# An antibody Fv at the surface of a Gnk2-homologous domain

An isoleucine on a helix, with lysines and an arginine nearby, marked the site for this antibody Fv. The target was the Gnk2-homologous domain of cysteine-rich repeat secretory protein 38 from Arabidopsis thaliana.

Target sequence: FENRFYLYNVKNVSDPSTFNSQTKALLTELTKKATTRDNQKLFATGEKNIGKNKLYGLVQCTRDLKSITCKACLNGIIGELPNCCDGKEGGRVVGGSCNFRYEIYPF

Starting Fv: VH: EVQLVESGAEVKKPGSSVKVSCKASGYTFSESEVHWVRQAPGQGLEWMGGIDLDLDDTHYAQKFQGRVTITADESTSTAYMELSSLRSEDTAVYYCARLNLNERVAFDVWGQGTTVTVSS VL: QSALTQPASVSGSLGQSVTISCTGTSSNIGRYDSVSWYQQHPGKAPNLMIYETTRQSGVSNRFSGSKSGNTASLTISGLQAEDEADYYCSSDAERDSFVFGGGTKLTVL

Predicted complex (target, then binder):
């Protein structure tokens, strides 16, 4: 919670309400993938179509976390989307034990 | 606002089964976990298992593996715990609890408890 | 392996401080496992008091949590009569399982 870094793409999307909800949905889905019993890397990437654009996402935890603590960490930083990245074409939140990133281009 | 309401007390004979319900309200049921914790008279809390509705996945304590089945019905926002082959030592209060997974890992909401008495 | 050891009972006088310990192993409490504390009054469901060092909403600042090595501690300062209850620690364990300590009965003298 405390030592978070926020990075965002300065470009604004045309429909912030839809984009923000789709970004949260993608990162939430990736959190599920990263925290399954079969995913020992605590890491997931994925993509989602949003109108004319494609949204690319990444979630990651430090390898010392368990799946359940990784899920709790990622849920926490995903809750920062309104603060870091409202209506932005890309964003990243880096916490002490987990991070996410999204962009409208592959990275 | 957030509540878990359990089904009423039950009296069972040894060898039978019991199914306790836990109805959730005030939050999005499908995005959380419901776990079951029991407490025998004068004893401590004992985790039995839980269900992750998001992944459609269940976890059971080894002690209960093979006797406990945890399920959920998303349409009624209700979780269930069924314990089979009951014995007198299964006499306990059975709690359901929501696992909070937002920046913490803790049981933040509890049902009122369901007393199950197994009399021989 | 995931057993958490608590003293069966502790006592203190009104206005004093007590500490309830919860000892695990280097593979649980000593390895970034999350520790939570629950208060249970007779005939009632448990109530989450503290997650790690963070008090839940409505919990008095007389309650504090700490962790050092393989031991988590709940400290209650300025003991009051209503603090008399059972206290349980809990942690997450391997494969998304959970474990509770055996519980500590706090008596306020």
């Amino acid at each position: 919670f405390e030592n978070r870094f926020y990075l965002y793409n300065v470009k604004n999307v045309s429909d912030p309400s839809t984009f923000n909800s789709q970004t949260k949905a993608l990162l939430t889905e990736l959190t599920k993938k990263a925290t399954t019993r079969d995913n020992q890397k605590l890491f997931a990437t994925g993509e989602k179509n949003i109108g004319k654009n494609k949204l690319y996402g990444l979630v990651q935890c430090t390898r010392d976390l368990k799946s359940i603590t990784c899920k709790a960490c990622l849920n926490g930083i995903i809750g920062e989307l309104p603060n870091c990245c409202d209506g932005k074409e890309g964003g990243r939140v880096v916490g002490g034990s987990c991070n996410f990133r999204y962009e409208i281009y592959p990275f | 606002e957030v509540q878990l309401v359990e089904s009423g007390a039950e009296v069972k004979k040894p060898g039978s089964s019991v199914k306790v319900s836990c109805k959730a309200s005030g939050y999005t049921f499908s995005e959380s976990e419901v776990h079951w914790v029991r407490q025998a008279p004068g004893q401590g809390l004992e985790w039995m298992g839980g269900i992750d509705l998001d992944l459609d996945d269940t976890h059971y304590a080894q002690k209960f593996q093979g006797r406990v089945t945890i399920t959920a019905d998303e349409s009624t926002s209700t979780a269930y715990m069924e314990l089979s082959s009951l014995r007198s030592e299964d006499t306990a209060v059975y709690y359901c609890a929501r696992l909070n997974l937002n920046e913490r890992v803790a049981f933040d909401v509890w049902g009122q408890g369901t007393t199950v008495t197994v009399s021989s | 392996q995931s057993a958490l050891t608590q003293p069966a009972s502790v006592s203190g006088s009104l206005g004093q401080s007590v500490t309830i310990s919860c000892t695990g192993t280097s593979s649980n409490i000593g390895r970034y496992d999350s520790v939570s504390w629950y208060q249970q009054h007779p005939g009632k469901a448990p109530n989450l008091m503290i997650y790690e060092t963070t008090r839940q909403s409505g919990v008095s600042n007389r309650f504090s949590g700490s962790k050092s090595g393989n031991t988590a501690s709940l400290t209650i300062s300025g003991l009051q009569a209503e603090d008399e209850a059972d206290y349980y620690c809990s942690s997450d364990a391997e494969r998304d399982s959970f474990v509770f300590g055996g519980g500590t009965k706090l008596t306020v003298l």

That isoleucine, target Ile68, lay against CDR-H3 and CDR-L3, while antibody aspartates paired with target Lys32, Arg37, Lys66 and Lys71. Numbering is sequential along each chain, and antibody residues are labelled heavy-chain or light-chain. Each variant was compared with the reference, meaning the best design up to that point. All structures and outcomes came from a predictive model, and real binding may differ.

## CDR-H3 and the light-chain edge

The first variant carried heavy-chain p.Glu103Gly in CDR-H3. The glutamate had formed a salt bridge with target Arg4, rested on Gly76 and shared a backbone hydrogen bond with Ala72, while lying near target Glu80. The predicted consequence was strengthened binding, and this variant became the reference. Glycine kept only the backbone bond. Relief from repulsion by Glu80 may have outweighed the lost salt bridge, or glycine may have let the loop turn more easily.

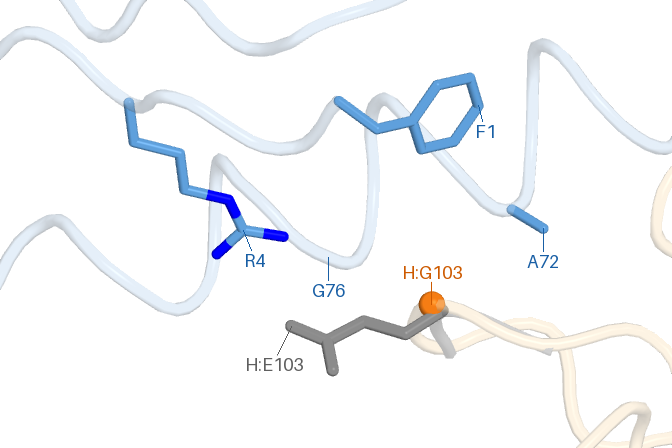
Heavy-chain p.Glu103Gly near target Arg4, Ala72 and Gly76, with the old side chain gray, the new residue orange and target residues blue. Throughout, dashed lines are the polar contacts of just the one model drawn; some don't hold up in repeat predictions, and the text doesn't count them.

Next came heavy-chain p.Asn102His/light-chain p.Arg31Lys. The asparagine had grazed target Ala72, Asn75 and Gly76, and the CDR-L1 arginine had just reached target Asp64. Checked in silico, the pair looked like a wash, and the reference stood. Histidine settled against Asn75, while lysine found no lasting partner. Both positions seemed peripheral, although opposing effects could have cancelled.

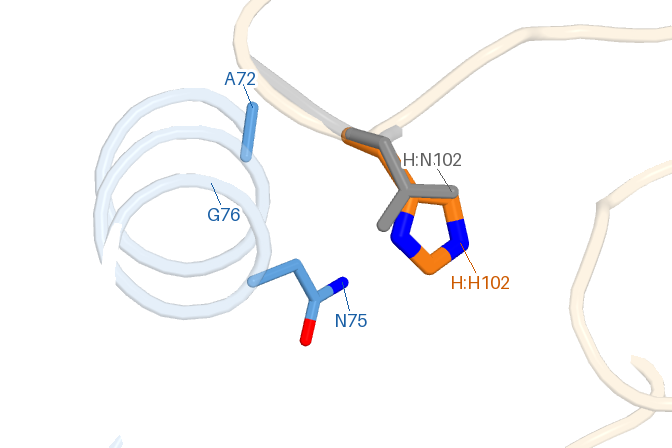
Heavy-chain p.Asn102His beside target Ala72, Asn75 and Gly76.

Heavy-chain p.Asn102Gln/light-chain p.Asp92Glu changed the same asparagine along with a CDR-L3 aspartate, which had touched target Ile68 and held Lys66 through a salt bridge and a backbone hydrogen bond. In this model, the pair appeared to leave the antibody far worse at binding and was dropped. Glutamine lay against target Asn75, but glutamate only skimmed Lys66, Ile68 and Thr69, and light-chain Tyr32 lost its packing against target Asp64. The longer acid probably fitted poorly despite its unchanged charge, though it was not tested alone.

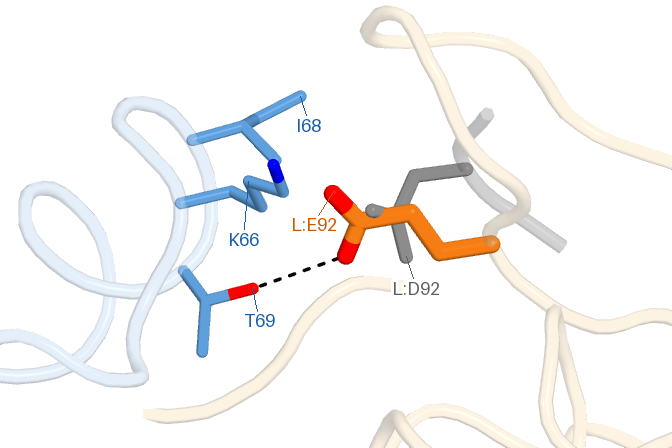
Light-chain p.Asp92Glu beside target Lys66, Ile68 and Thr69.

## Around target Ser67 and Arg37

In heavy-chain p.Glu33Asn/light-chain p.Asp96Asn, two acids became neutral amides. The CDR-H1 glutamate had brushed target Lys71, and the CDR-L3 aspartate had brushed Ser67 and Ile68. The computed verdict was a gain, and both substitutions entered the reference. Heavy-chain Asn33 had no steady contact, whereas light-chain Asn96 hydrogen-bonded to target Ser67 and leaned on Ile68.

The neighbours shifted too. Heavy-chain Thr58 gained a backbone hydrogen bond to target Arg37, and heavy-chain Leu99 met Ile68 as heavy-chain Val105 and light-chain Asp92 drew away from it. Removing a charge beside a hydrophobic residue plausibly helped, but either substitution could have contributed.

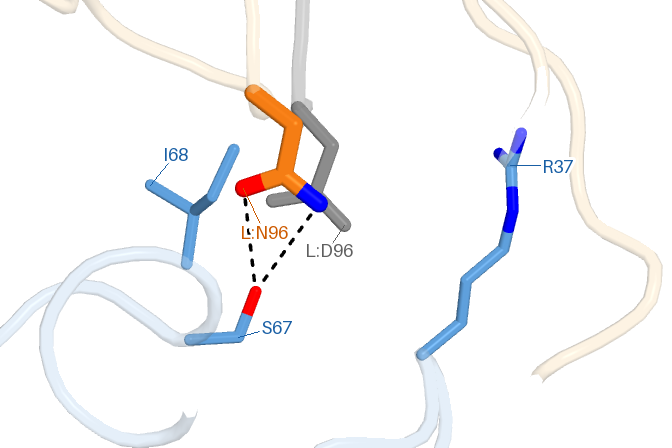
Light-chain p.Asp96Asn with target Arg37, Ser67 and Ile68.

Heavy-chain p.Asp57Glu/heavy-chain p.Arg104Trp/light-chain p.Asn96Ser followed. The CDR-H2 aspartate had paired with target Arg37, the arginine had grazed Ala72, and the asparagine had engaged Ser67 and Ile68. Swapped into the reference, the trio boosted predicted binding and was carried forward. Glutamate gave up the salt bridge to lie along target Thr36 and Arg37 and hydrogen-bond to the Arg37 backbone. Tryptophan still only grazed Ala72, serine kept just the Ile68 contact, and light-chain Asp92 lost its backbone bond to target Lys66. Glutamate's longer reach offered one possible explanation.

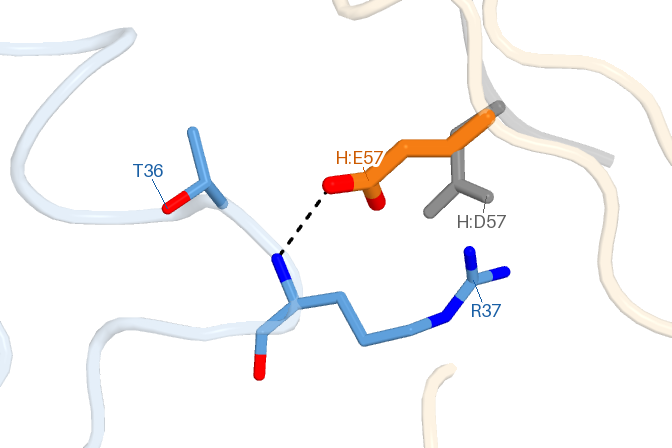
Heavy-chain p.Asp57Glu beside target Thr36 and Arg37.

Heavy-chain p.Leu55Ser/light-chain p.Glu94Tyr replaced a CDR-H2 leucine resting on target Lys32 and Thr36 and a CDR-L3 glutamate at the fringe of Lys66. The expected consequence was greatly weakened binding, so neither was kept. Neither new residue held a steady contact. Heavy-chain Glu57 left target Thr36 and formed a salt bridge with Arg37, while heavy-chain Val105 lost target Thr69. The backbone bond to target Lys66 passed from light-chain Ser27 to light-chain Asp92. Serine may have been too small and polar to replace the leucine's packing, though the tyrosine could have shared the blame.

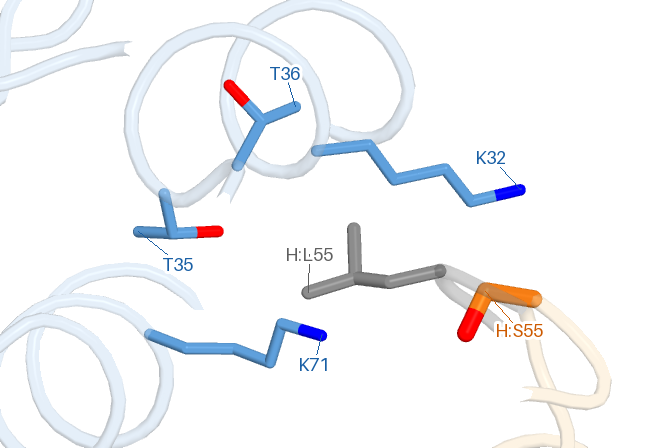
Heavy-chain p.Leu55Ser among target Lys32, Thr35, Thr36 and Lys71.

## The hydrophobic contacts and their neighbours

Heavy-chain p.Leu101Phe enlarged a CDR-H3 leucine that had nestled against target Ile68 and Ala72 and made a backbone hydrogen bond to Asn75. In silico it looked like a downgrade, and leucine stayed. Phenylalanine preserved those contacts and added target Lys71, and heavy-chain Asn102 gained a hydrogen bond to Asn75. The contacts did not explain the loss, and they showed that touching more of the target need not improve a design.

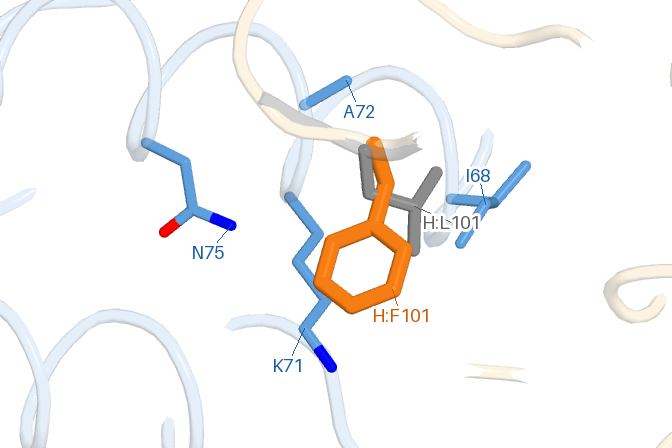
Heavy-chain p.Leu101Phe with target Ile68, Lys71, Ala72 and Asn75.

Heavy-chain p.Leu55Phe/heavy-chain p.Asn102Asp altered the leucine on target Lys32 and Thr36 and the asparagine skirting Ala72 and Asn75. In the model, this left the antibody much worse at binding, and it was set aside. The complex could not be placed reliably, so no new contacts could be read. Crowding by the ring and the added negative charge were both possible causes.

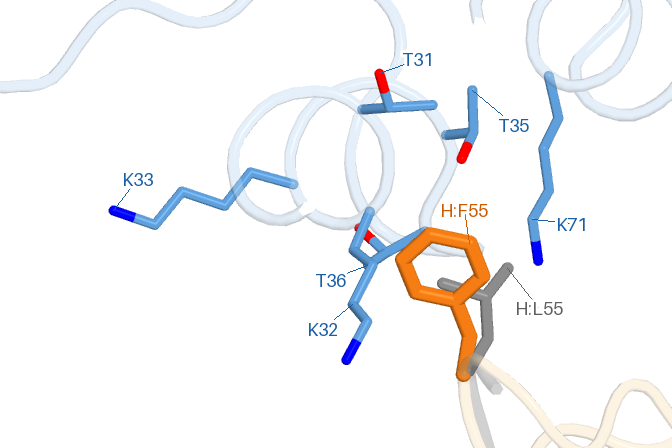
Heavy-chain p.Leu55Phe, overlaid on the reference pose, near target Lys32, Thr35, Thr36 and Lys71.

Light-chain p.Ser96Asn restored the amide where serine had been touching target Ile68. The modelled verdict was neutral, and serine remained. Asparagine also touched Ile68, so either small, uncharged polar residue appeared to serve. This suggested that the earlier trio owed its gain to one or both of its heavy-chain substitutions.

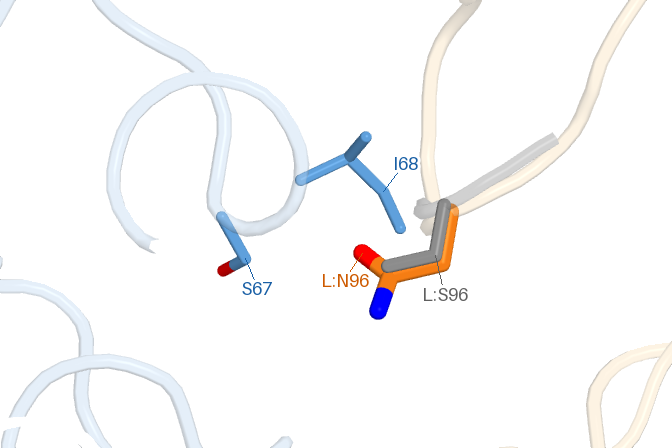
Light-chain p.Ser96Asn beside target Ser67 and Ile68.

The next variant was heavy-chain p.Glu57Asp/heavy-chain p.Leu99Lys/light-chain p.Ser96Asp. The glutamate had lain along target Thr36 and Arg37, the leucine by now only brushed Ile68, and the serine had sat against it. Introduced into the reference, these changes severely impaired predicted binding and were discarded. No dependable pose emerged. Charged groups are costly to strip of water, so placing them beside Ile68 may have hurt, as may shortening the glutamate.

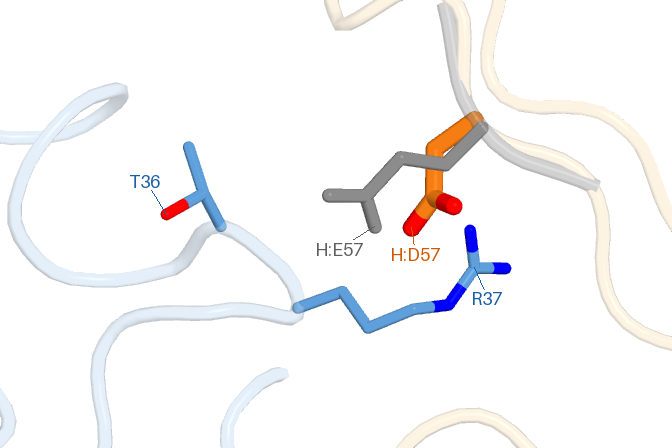
Heavy-chain p.Glu57Asp, overlaid on the reference pose, beside target Thr36 and Arg37.

## The charged rim and the helix it surrounds

Heavy-chain p.His59Glu/light-chain p.Glu94Gln exchanged a CDR-H2 histidine hydrogen-bonded to target Arg37 and the glutamate skimming Lys66. The computed consequence was weakened binding, and the reference was unchanged. The new glutamate formed a salt bridge with Arg37, glutamine stayed marginal, and the backbone bond to target Lys66 again moved from light-chain Ser27 to light-chain Asp92. Light-chain Arg95 now lay close to target Arg37, and their repulsion may have offset the new attraction.

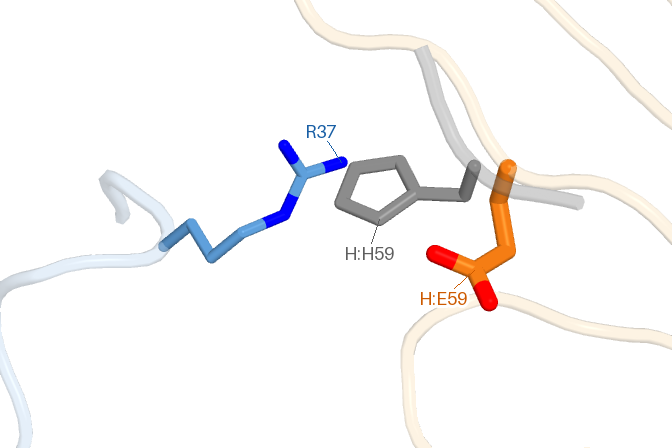
Heavy-chain p.His59Glu beside target Arg37.

In heavy-chain p.Val105Trp/light-chain p.Tyr32His, the valine had covered target Ile68 and Thr69, while the CDR-L1 tyrosine had hydrogen-bonded to Asp64 and lain across Asp64 and Leu65. Checked computationally, the pair looked like a major downgrade and was not retained. The model gave no trustworthy arrangement of the complex. Tryptophan may have been too bulky for the helix face, or histidine too short to stand in for tyrosine.

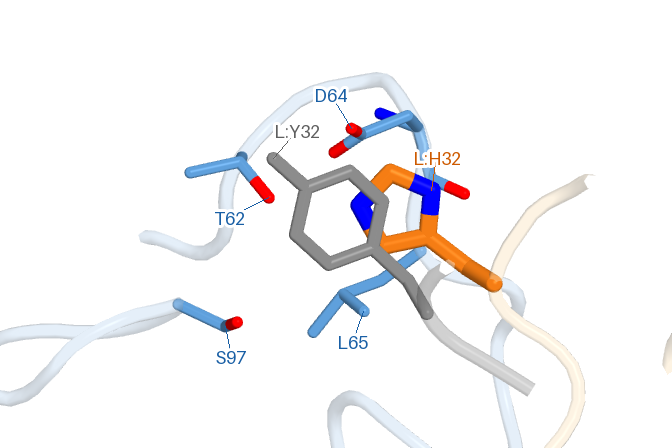
Light-chain p.Tyr32His, overlaid on the reference pose, with target Thr62, Asp64, Leu65 and Ser97.

Heavy-chain p.Asp52Trp/light-chain p.Tyr32Leu/light-chain p.Ser96Ile replaced the aspartate paired with target Lys71, the tyrosine on Asp64 and Leu65, and the serine on Ile68. In the model, the antibody appeared far worse at binding, and the reference held. Tryptophan reached target Ile68 and the new isoleucine met Ser67 and Ile68, but leucine had no stable contact.

Elsewhere, heavy-chain Asp54 released target Lys32, which paired with heavy-chain Glu31 instead. Heavy-chain Leu101 shifted from target Ile68 to Lys71, and light-chain Arg31 bonded to the target Asp64 backbone. Added hydrophobic bulk apparently could not replace the lost polar contacts.

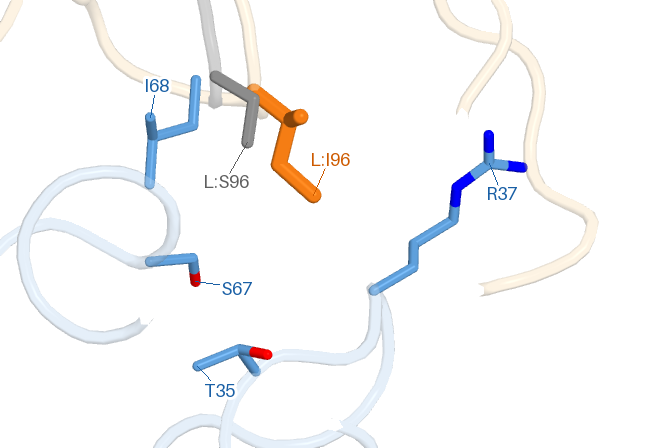
Light-chain p.Ser96Ile with target Thr35, Arg37, Ser67 and Ile68.

Heavy-chain p.Leu55Ile/light-chain p.Asp33Ser changed the leucine on target Lys32 and Thr36 and a CDR-L1 aspartate paired with Lys66. The predicted verdict was a loss, so neither was adopted. Isoleucine kept Lys32 but missed Thr36, and serine offered Lys66 a hydrogen bond in place of a salt bridge. Either reduced interaction could have been responsible.

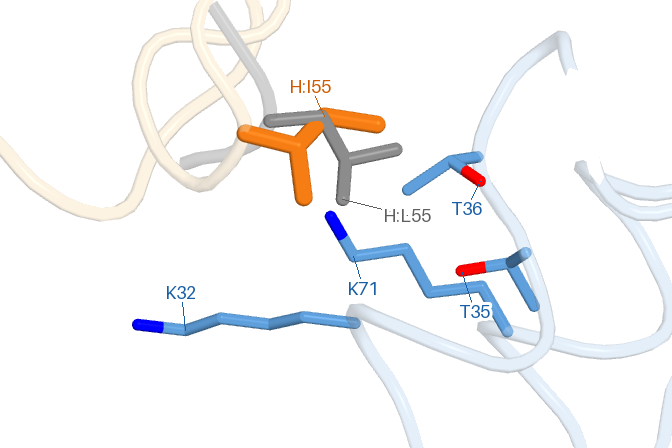
Heavy-chain p.Leu55Ile among target Lys32, Thr35, Thr36 and Lys71.

Heavy-chain p.Glu57Asp/heavy-chain p.Val105Leu/light-chain p.Ser96Met altered the glutamate along target Thr36 and Arg37, the valine on Ile68 and Thr69, and the serine on Ile68. Placed in the reference, the set sharply impaired modelled binding and was rejected. Aspartate formed a salt bridge with Arg37 but lost Thr36 and the backbone bond. Leucine and methionine both touched Ile68, but the Thr69 contact disappeared. Heavy-chain Leu101 also left target Ala72, and light-chain Ser27 lost its bond to target Lys66. Larger side chains at the centre may have pushed neighbouring contacts apart, though the shorter acid could also have mattered.

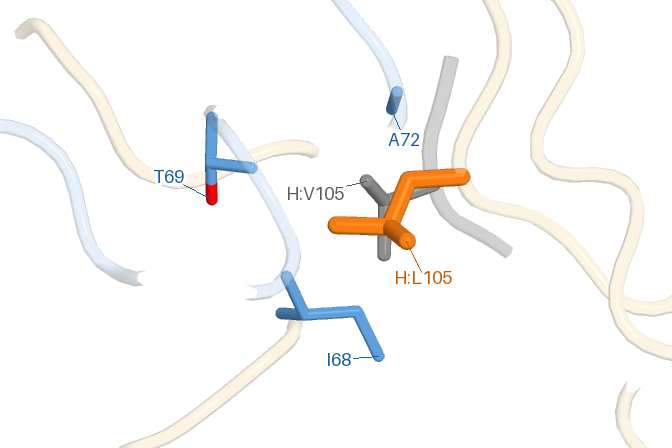
Heavy-chain p.Val105Leu beside target Ile68, Thr69 and Ala72.

## The whole interface

The best design overall was the fifth variant, which differed from the start by heavy-chain p.Glu33Asn/p.Asp57Glu/p.Glu103Gly/p.Arg104Trp and light-chain p.Asp96Ser. It was predicted to bind far better than the start, and its interface was modelled with confidence.

Final Fv: VH: EVQLVESGAEVKKPGSSVKVSCKASGYTFSESNVHWVRQAPGQGLEWMGGIDLDLDETHYAQKFQGRVTITADESTSTAYMELSSLRSEDTAVYYCARLNLNGWVAFDVWGQGTTVTVSS VL: QSALTQPASVSGSLGQSVTISCTGTSSNIGRYDSVSWYQQHPGKAPNLMIYETTRQSGVSNRFSGSKSGNTASLTISGLQAEDEADYYCSSDAERSSFVFGGGTKLTVL

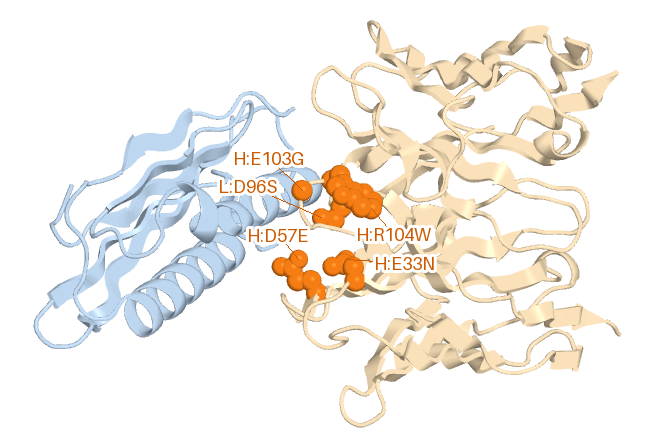
The final complex, with the target pale blue, the antibody pale orange and side chains that differ from the start as orange spheres.

On the helix bearing target Ile68, the predictions favored moderately sized aliphatic residues, heavy-chain Leu101 and Val105, beside a small, neutral serine or asparagine at light-chain position 96. Heavy-chain Gly103 supplied a backbone bond to target Ala72 without bringing an acid near Glu80.

Around the rim, they favored acids of suitable length: heavy-chain Asp52 and Asp54 for target Lys71 and Lys32, light-chain Asp33 and Asp92 for target Lys66, and the longer heavy-chain Glu57 for target Thr36 and Arg37. Heavy-chain Leu55 packed against target Lys32 and Thr36, heavy-chain Thr58 and His59 hydrogen-bonded to target Arg37, and light-chain Tyr32 covered target Asp64 and Leu65.

The predictions disfavored phenylalanine at heavy-chain position 101. On the less certain evidence of combined substitutions, they also argued against adding bulk or charge around target Ile68, replacing heavy-chain Leu55 or light-chain Tyr32, and disturbing the aspartates that held the target's lysines.